User: How does a small helical binder cover an oily patch of aromatic and aliphatic side chains while accommodating the charged loops around it? That is the problem posed by this site on a YopX-like domain protein from an unclassified Caudoviricetes virus.

Target sequence: MIEIKFKGTHPQSNVVMAVCVIDWMNNEVYFEHDSDIGYGIEECKLKQFTGLKDKNGVDIYDGDLLKWDSVDLVMECKFELEDCAFVLSNARGKGGAMMNQDYMLNYRVINGD

Starting minibinder: NSLYSIDEQIEMLYDLFFKLMKIYVALQASGIETDAVQEAMESTLEAMKDAAKAIKELERMEQ

The predicted pose of the binder on its target:
Amino acid sequence: MIEIKFKGTHPQSNVVMAVCVIDWMNNEVYFEHDSDIGYGIEECKLKQFTGLKDKNGVDIYDGDLLKWDSVDLVMECKFELEDCAFVLSNARGKGGAMMNQDYMLNYRVINGD
Amino acid sequence: NSLYSIDEQIEMLYDLFFKLMKIYVALQASGIETDAVQEAMESTLEAMKDAAKAIKELERMEQ
């Protein structure tokens, strides 16, 4: 089963949290912890779940930084339109390798560190 | 005889790193020892870091 979910930056608190509803017709986003108030989609800087987990079972989202500790390498998760896929992007911004779950078992999400 | 810029050499090193990573994961999934490939990945990354330092030093010297 493909899991579709998002996280976003809550406009008032600046805290990144899970989104429970995206209402595309009304341009509204509702967060899990504040589901009574809708915010504009563009205010929330939505990031899509990739369907993949890091070595610690942490969900990987669009734009996350990923570190392979034993080789001291940091990559960025980036959606590449030409490939219609998430890729590990090098420090120079070019797409490197298309992501899959086997690759991600060697990476750790670090953008919360 | 070709002469690559430092920027082109760094991009070639990234390409090599990704090819090595794919080999590493294939060996890992097959239960085969990965030490030699991991050492190659580490060496490639160190070369990239050294090239980046050289670029910064050259830029500093031009000021």

Model: The binder's first helix lays Tyr14, Phe17, Phe18 and Met21 across the patch, while its second helix meets the target loop around Val71. Every structure and binding effect here is a computed estimate, not a measurement. Each round is compared with the incumbent, the best design so far.

User: Does D7Q+Y14L disrupt association with the target?

Model: Yes, association is predicted to suffer, and no reliable pose emerges. The binder's Asp7 forms a salt bridge with target Arg92, and its Tyr14 rests on target Met75 and Asn90. Glutamine lacks the charge and leucine the broad ring, so either could be responsible.

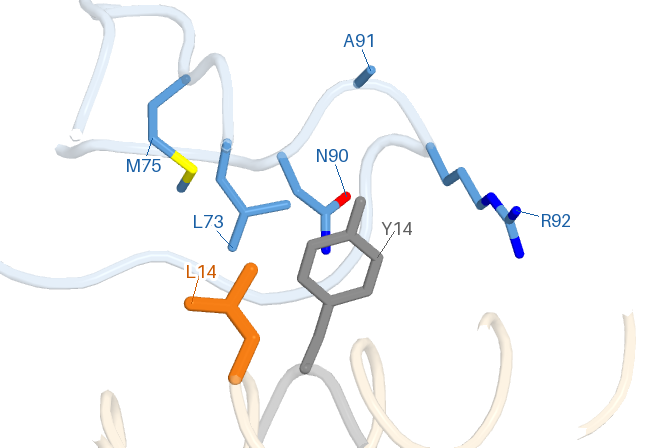
Y14L beside target Met75, Asn90 and Arg92, with the old side chain gray, the new one orange and target residues blue. Only one of the repeated predictions is pictured each time, with dashes for its possible hydrogen bonds; some don't hold up in repeat predictions, and the text doesn't count them.

User: I10V+K22R would impair recognition of the target. True?

Model: True, the predicted recognition is poorer, with no dependable placement. Binder Ile10 only grazes target Arg92, while Lys22 lies against target Tyr103. Both changes are conservative, and these contacts offer no clear explanation.

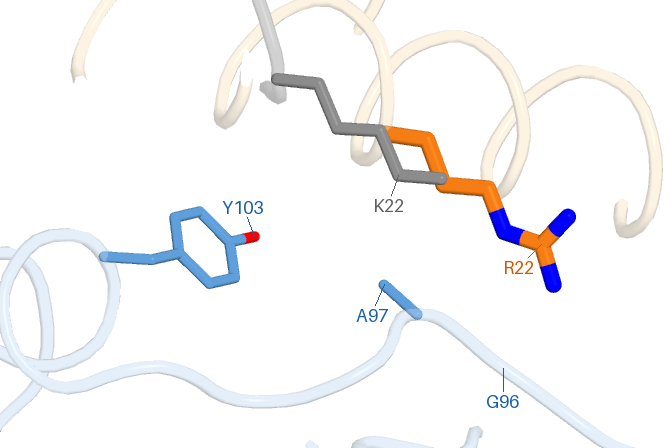
K22R near target Gly96, Ala97 and Tyr103.

User: Is E11R+Y14H a gain or a loss for binding?

Model: A predicted loss, leaving the pose uncertain. Binder Glu11 pairs with target Arg92 and touches Lys94, so arginine would put a positive charge beside two others. Histidine also offers target Met75 a smaller, more polar ring. Either could hurt.

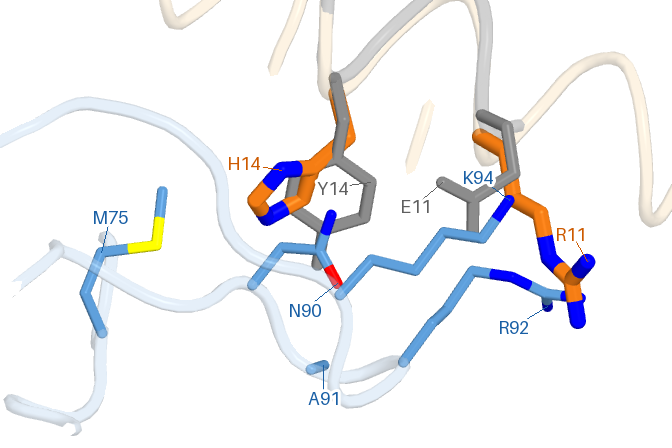
E11R+Y14H laid onto the incumbent's pose, near target Met75, Asn90, Arg92 and Lys94.

User: Does K22I+L45E make this a better binder?

Model: No, it is modelled as worse, without a convincing pose. Binder Leu45 covers target Val71 and Leu73, and glutamate would bring a charge to that oily spot, near the target's acidic Asp72. Replacing the lysine against target Tyr103 may contribute too.

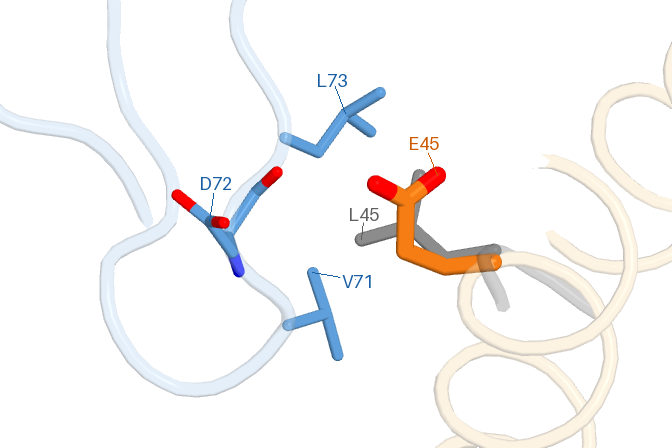
L45E near target Val71, Asp72 and Leu73.

User: Does E11Y+F18L disrupt association?

Model: Yes, the prediction is weaker association and no settled pose. Tyrosine cannot keep Glu11's salt bridge to target Arg92. Binder Phe18 spreads over target Met75, Leu88, Gly96 and Ala97, which leucine may cover less fully. The two effects cannot be separated.

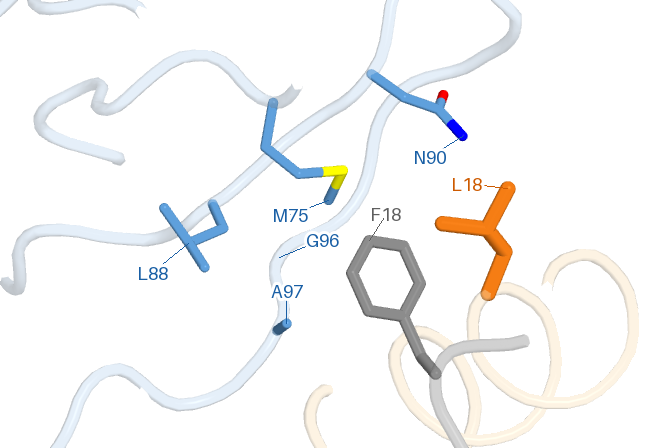
F18L near target Met75, Leu88, Gly96 and Ala97.

User: V25Q+Q38H would impair recognition. True?

Model: True, recognition is expected to decline, and the placement is unreliable. Binder Val25 sits against target Asp102 and Tyr103, where a longer, polar glutamine may fit poorly. Histidine might also fail to reproduce Gln38's hydrogen bond to target Ser70.

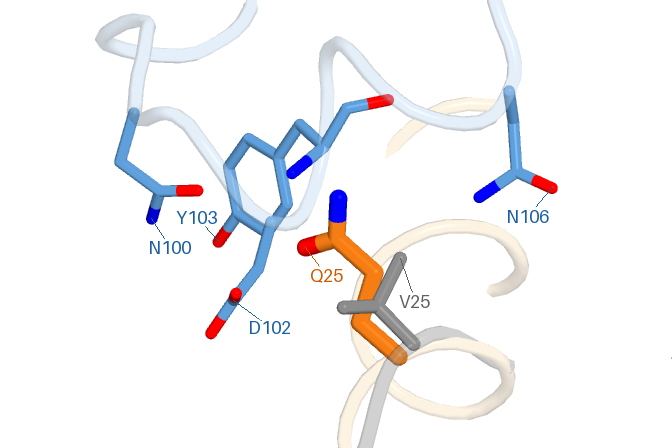
V25Q laid onto the incumbent's pose, near target Asp102, Tyr103 and Asn106.

User: Is M21S a gain or a loss?

Model: A computed loss, with no trustworthy pose. Binder Met21 reaches among target Trp68, Leu88, Tyr103 and Tyr107. This lone change suggests that the hollow needs a long nonpolar side chain, which small, polar serine cannot supply.

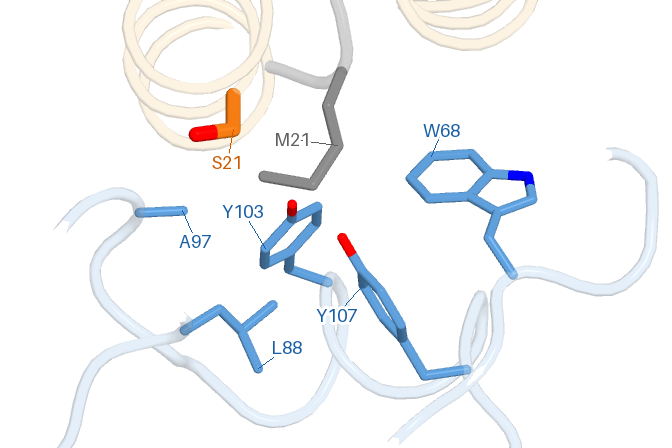
M21S amid target Trp68, Leu88, Tyr103 and Tyr107.

User: Does F17Y+V25S make a better binder?

Model: No, a worse one by prediction, and its position is unresolved. Binder Phe17 lies on target Val71, Leu73 and Met75. Tyrosine adds a hydroxyl there, while serine removes nonpolar bulk against target Tyr103. Neither can be blamed individually.

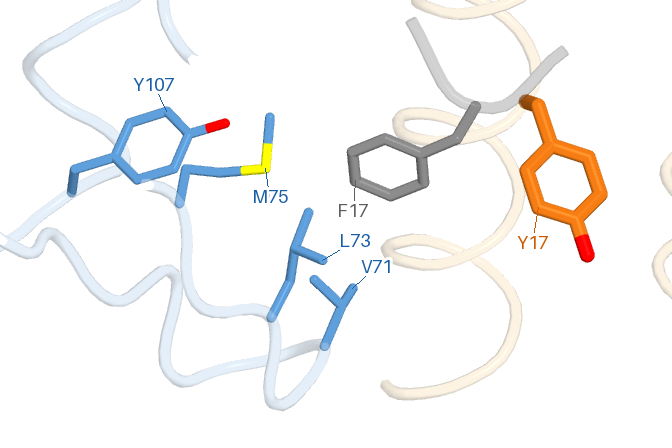
F17Y near target Val71, Leu73, Met75 and Tyr107.

User: Does L45V disrupt association?

Model: No, predicted association improves greatly, and this becomes the incumbent. The binder's valine touches target Val71 and Leu73, just as leucine does. The shorter side chain may let the second helix sit more comfortably, but the unchanged partners do not explain so large a gain.

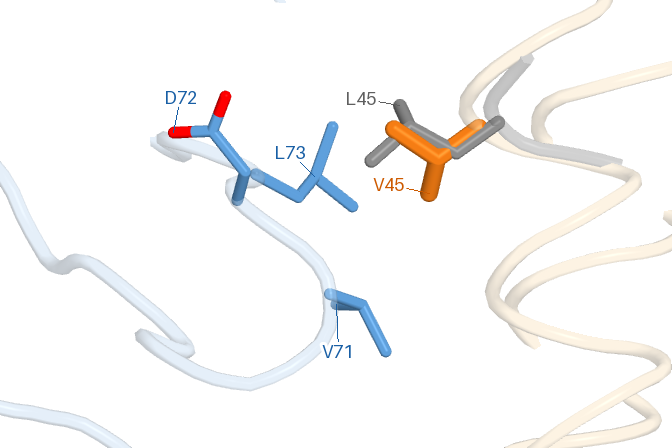
L45V near target Val71, Asp72 and Leu73.

User: Adding F17Y by itself would impair recognition. True?

Model: True, modelled recognition falls sharply, and no reliable pose remains. In this design, a hydroxyl may be hard to accommodate where Phe17 meets target Val71, Leu73 and Met75. Burying a polar group is generally costly unless it finds a partner.

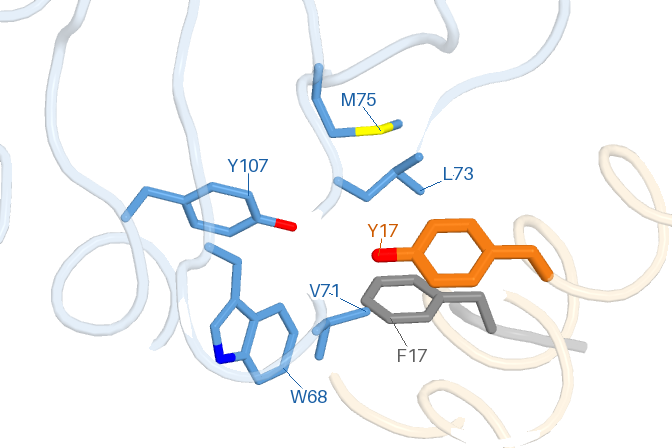
F17Y amid target Trp68, Val71, Leu73, Met75 and Tyr107.

User: Is K22S+V45Y a gain or a loss?

Model: A large predicted loss, with the placement in doubt. Tyrosine may crowd target Val71 and Leu73, which would fit valine's advantage over leucine. However, serine also removes the long side chain that lies on target Tyr103.

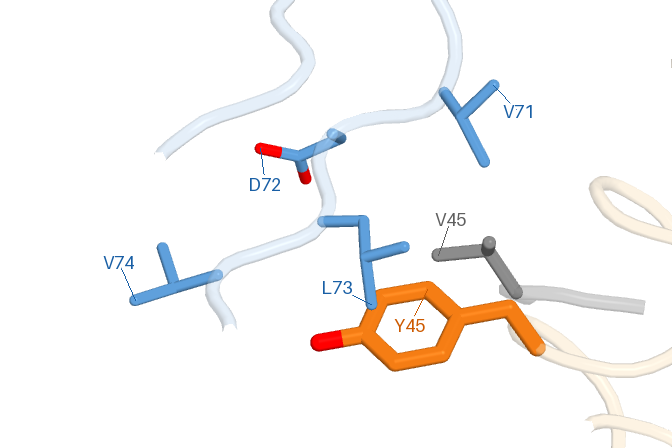
V45Y near target Val71, Asp72, Leu73 and Val74.

User: Does F18V+Q38N make a better binder?

Model: Yes, the prediction improves, giving a new incumbent. Binder Val18 merely brushes target Ala97, and Asn38 has no steady contact to replace the hydrogen bond to target Ser70. But the pose shifts: binder Tyr14 gains target Leu73, and binder Met48 settles on Trp68 and Val71. Binder Met41 and Glu42 leave those last two residues, and Glu11 loses a hydrogen bond to target Asn90. The gain may come from this reseating, though neither change can claim it alone.

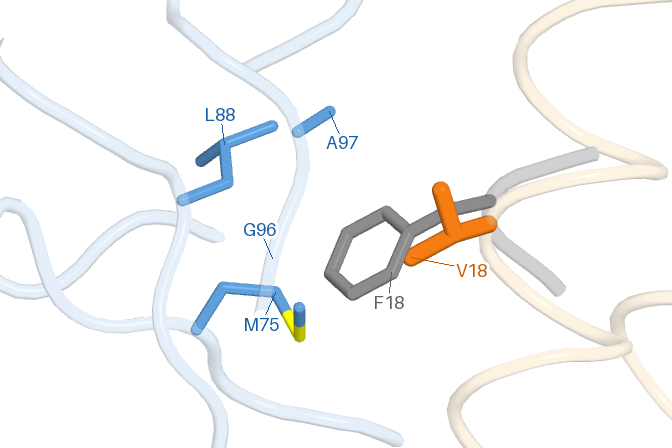
F18V near target Met75, Leu88, Gly96 and Ala97.

User: Does F17M+E62T disrupt association?

Model: Yes, severely in the prediction, which yields no credible pose. Flexible methionine replaces the ring on target Val71 and Leu73. Threonine removes the salt bridge that binder Glu62 makes with target Arg92 in the incumbent. Both losses could matter.

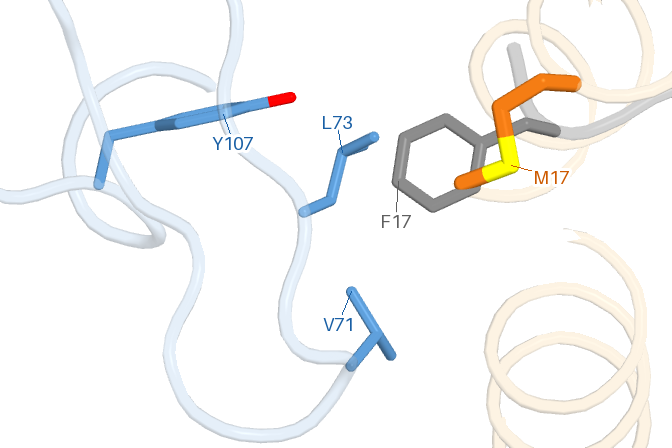
F17M near target Val71, Leu73 and Tyr107.

User: Y14L+K56H would impair recognition. True?

Model: True, predicted recognition is far poorer. Binder Tyr14 spans target Leu73, Met75, Asn90 and Arg92, whereas leucine keeps only Asn90. His56 loses the lysine's salt bridge to target Asp72. The pose moves, separating binder Met48, Ile55 and Glu62 from target Trp68, Leu73 and Arg92 respectively. Both helices seem to lose their footing.

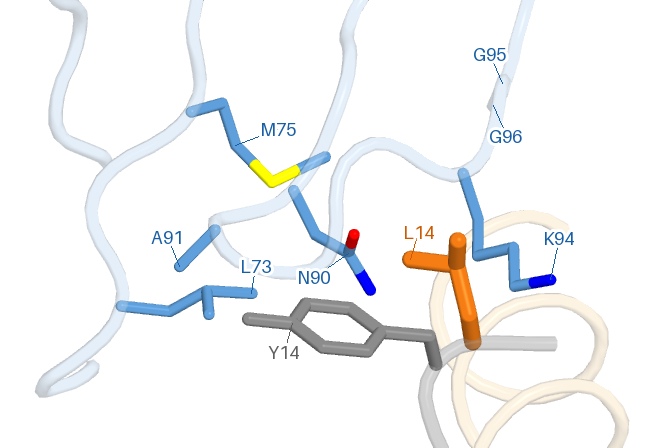
Y14L near target Leu73, Met75, Asn90 and Ala91.

User: Is Y24M+E62N a gain or a loss?

Model: A loss, as modelled. Binder Met24 still touches target Trp68, though without a ring, and neutral Asn62 only skims target Arg92 instead of pairing with its charge. New hydrogen bonds, from binder Glu11 to target Asn90 and from binder Tyr14 to the backbone of target Ala91, apparently do not compensate.

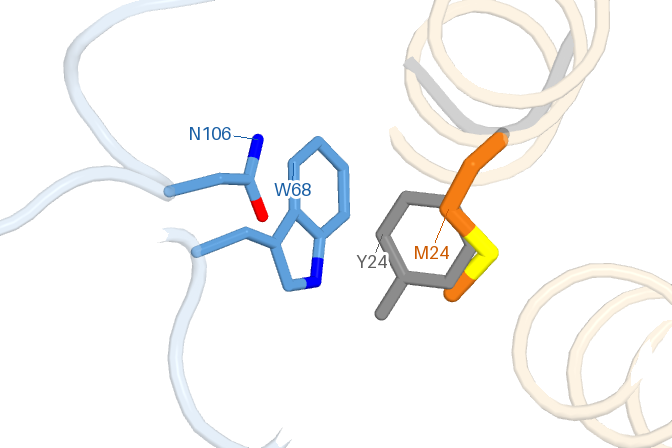
Y24M near target Trp68 and Asn106.

User: Does F17Y+V18F make a better binder?

Model: Yes, it is predicted to, and it takes over as incumbent. The restored Phe18 covers target Met75, Leu88, Gly96 and Ala97. Binder Tyr17 keeps target Val71 and Leu73, adds Met75 and hydrogen-bonds to Tyr107. Binder Glu11 loses its packing against target Lys94, and Lys56 its salt bridge to target Asp72.

This design differs from the unsuccessful lone F17Y variant only by Q38N. Asn38 may therefore permit a seating in which the hydroxyl finds its partner, though the contacts do not show how.

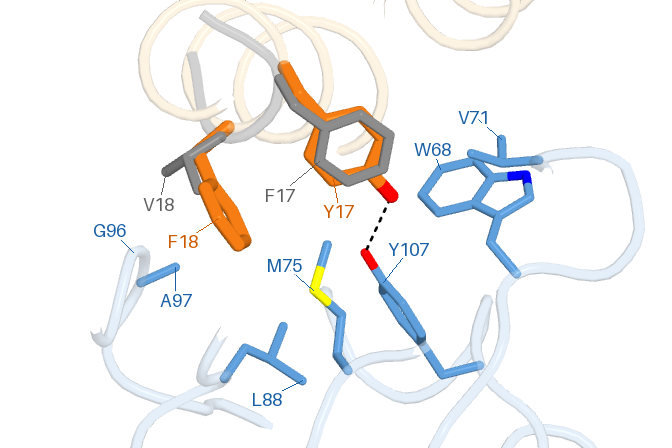
F17Y+V18F near target Val71, Met75, Leu88, Ala97 and Tyr107.

User: Does Y14F+Y17A disrupt association?

Model: Yes, computed association drops steeply. Binder Ala17 hardly reaches target Leu73 and cannot bond to Tyr107, while Phe14 keeps target Asn90 and Arg92 but loses Leu73 and Met75. Binder Met21, Lys22 and Val25 also lose target Trp68, Tyr103 and Asp102 respectively. The Glu11 packing and Lys56 salt bridge return, but seem unable to offset a hollowed-out centre.

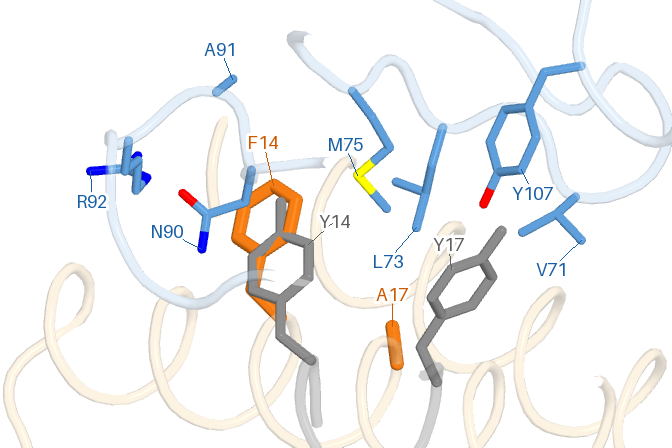
Y14F+Y17A near target Leu73, Met75, Asn90, Arg92 and Tyr107.

User: I10E+Q28Y would impair recognition. True?

Model: True, the expected recognition is weaker. Binder Glu10 forms salt bridges with target Arg92 and Lys94, and Asp7 gains one with Lys94. However, Tyr28 loses the glutamine's hydrogen bond to target Asn106, binder Tyr14 leaves Arg92, and binder Lys22 leaves Ala97. Exposed charge pairs compete with water and may not repay those losses.

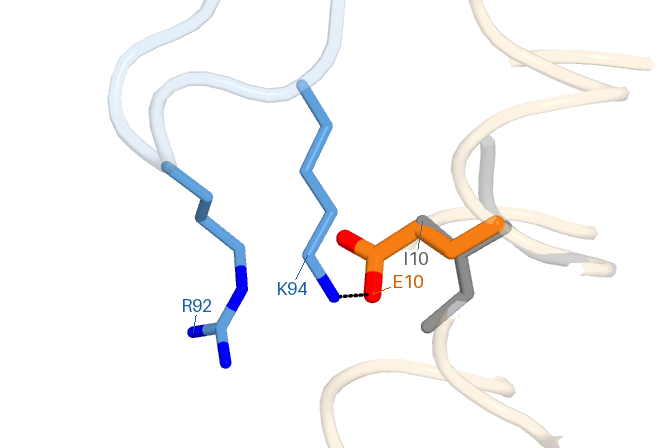
I10E near target Arg92 and Lys94.

User: Which design comes out best overall?

Model: The one carrying F17Y+Q38N+L45V, with Phe18 restored. It is predicted to bind far better than the start, with a confidently modelled interface.

Final sequence: NSLYSIDEQIEMLYDLYFKLMKIYVALQASGIETDAVNEAMESTVEAMKDAAKAIKELERMEQ

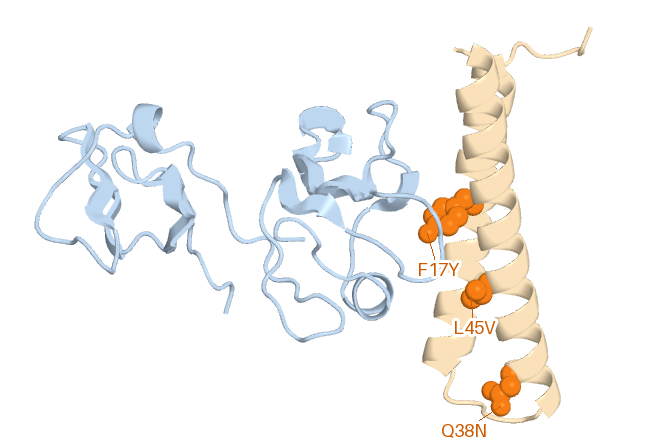
The whole final complex, with the target pale blue, the binder pale orange and side chains that differ from the start as orange spheres.

User: What does this target want from a binder?

Model: The predictions favor a broad, mostly nonpolar centre on the first helix. Binder Tyr14 and Tyr17 cover target Leu73 and Met75, Phe18 lies over Leu88 and Ala97, and Met21 reaches Trp68 and Tyr103. Tyr17 also bonds to target Tyr107, but succeeds only alongside Asn38, and position 18 tolerates valine in a shifted pose. Further along, binder Tyr24 meets target Trp68, and Lys22 and Val25 meet Tyr103.

On the second helix, they favor a compact valine at 45, although neither it nor Asn38 is among the final contacts. Binder Met48, Ala52 and Ile55 instead provide nonpolar cover for target Trp68, Val71 and Leu73. At the rim, the binder's acidic Asp7, Glu11 and Glu62 complement target Arg92 and Lys94, and Gln28 bonds to target Asn106.

They argue against a small polar residue at 21 and, less firmly because those changes come in pairs, against shrinking the rings at 14 and 17, putting bulk or charge at 45, removing the rim's acids, or trading packing for extra salt bridges.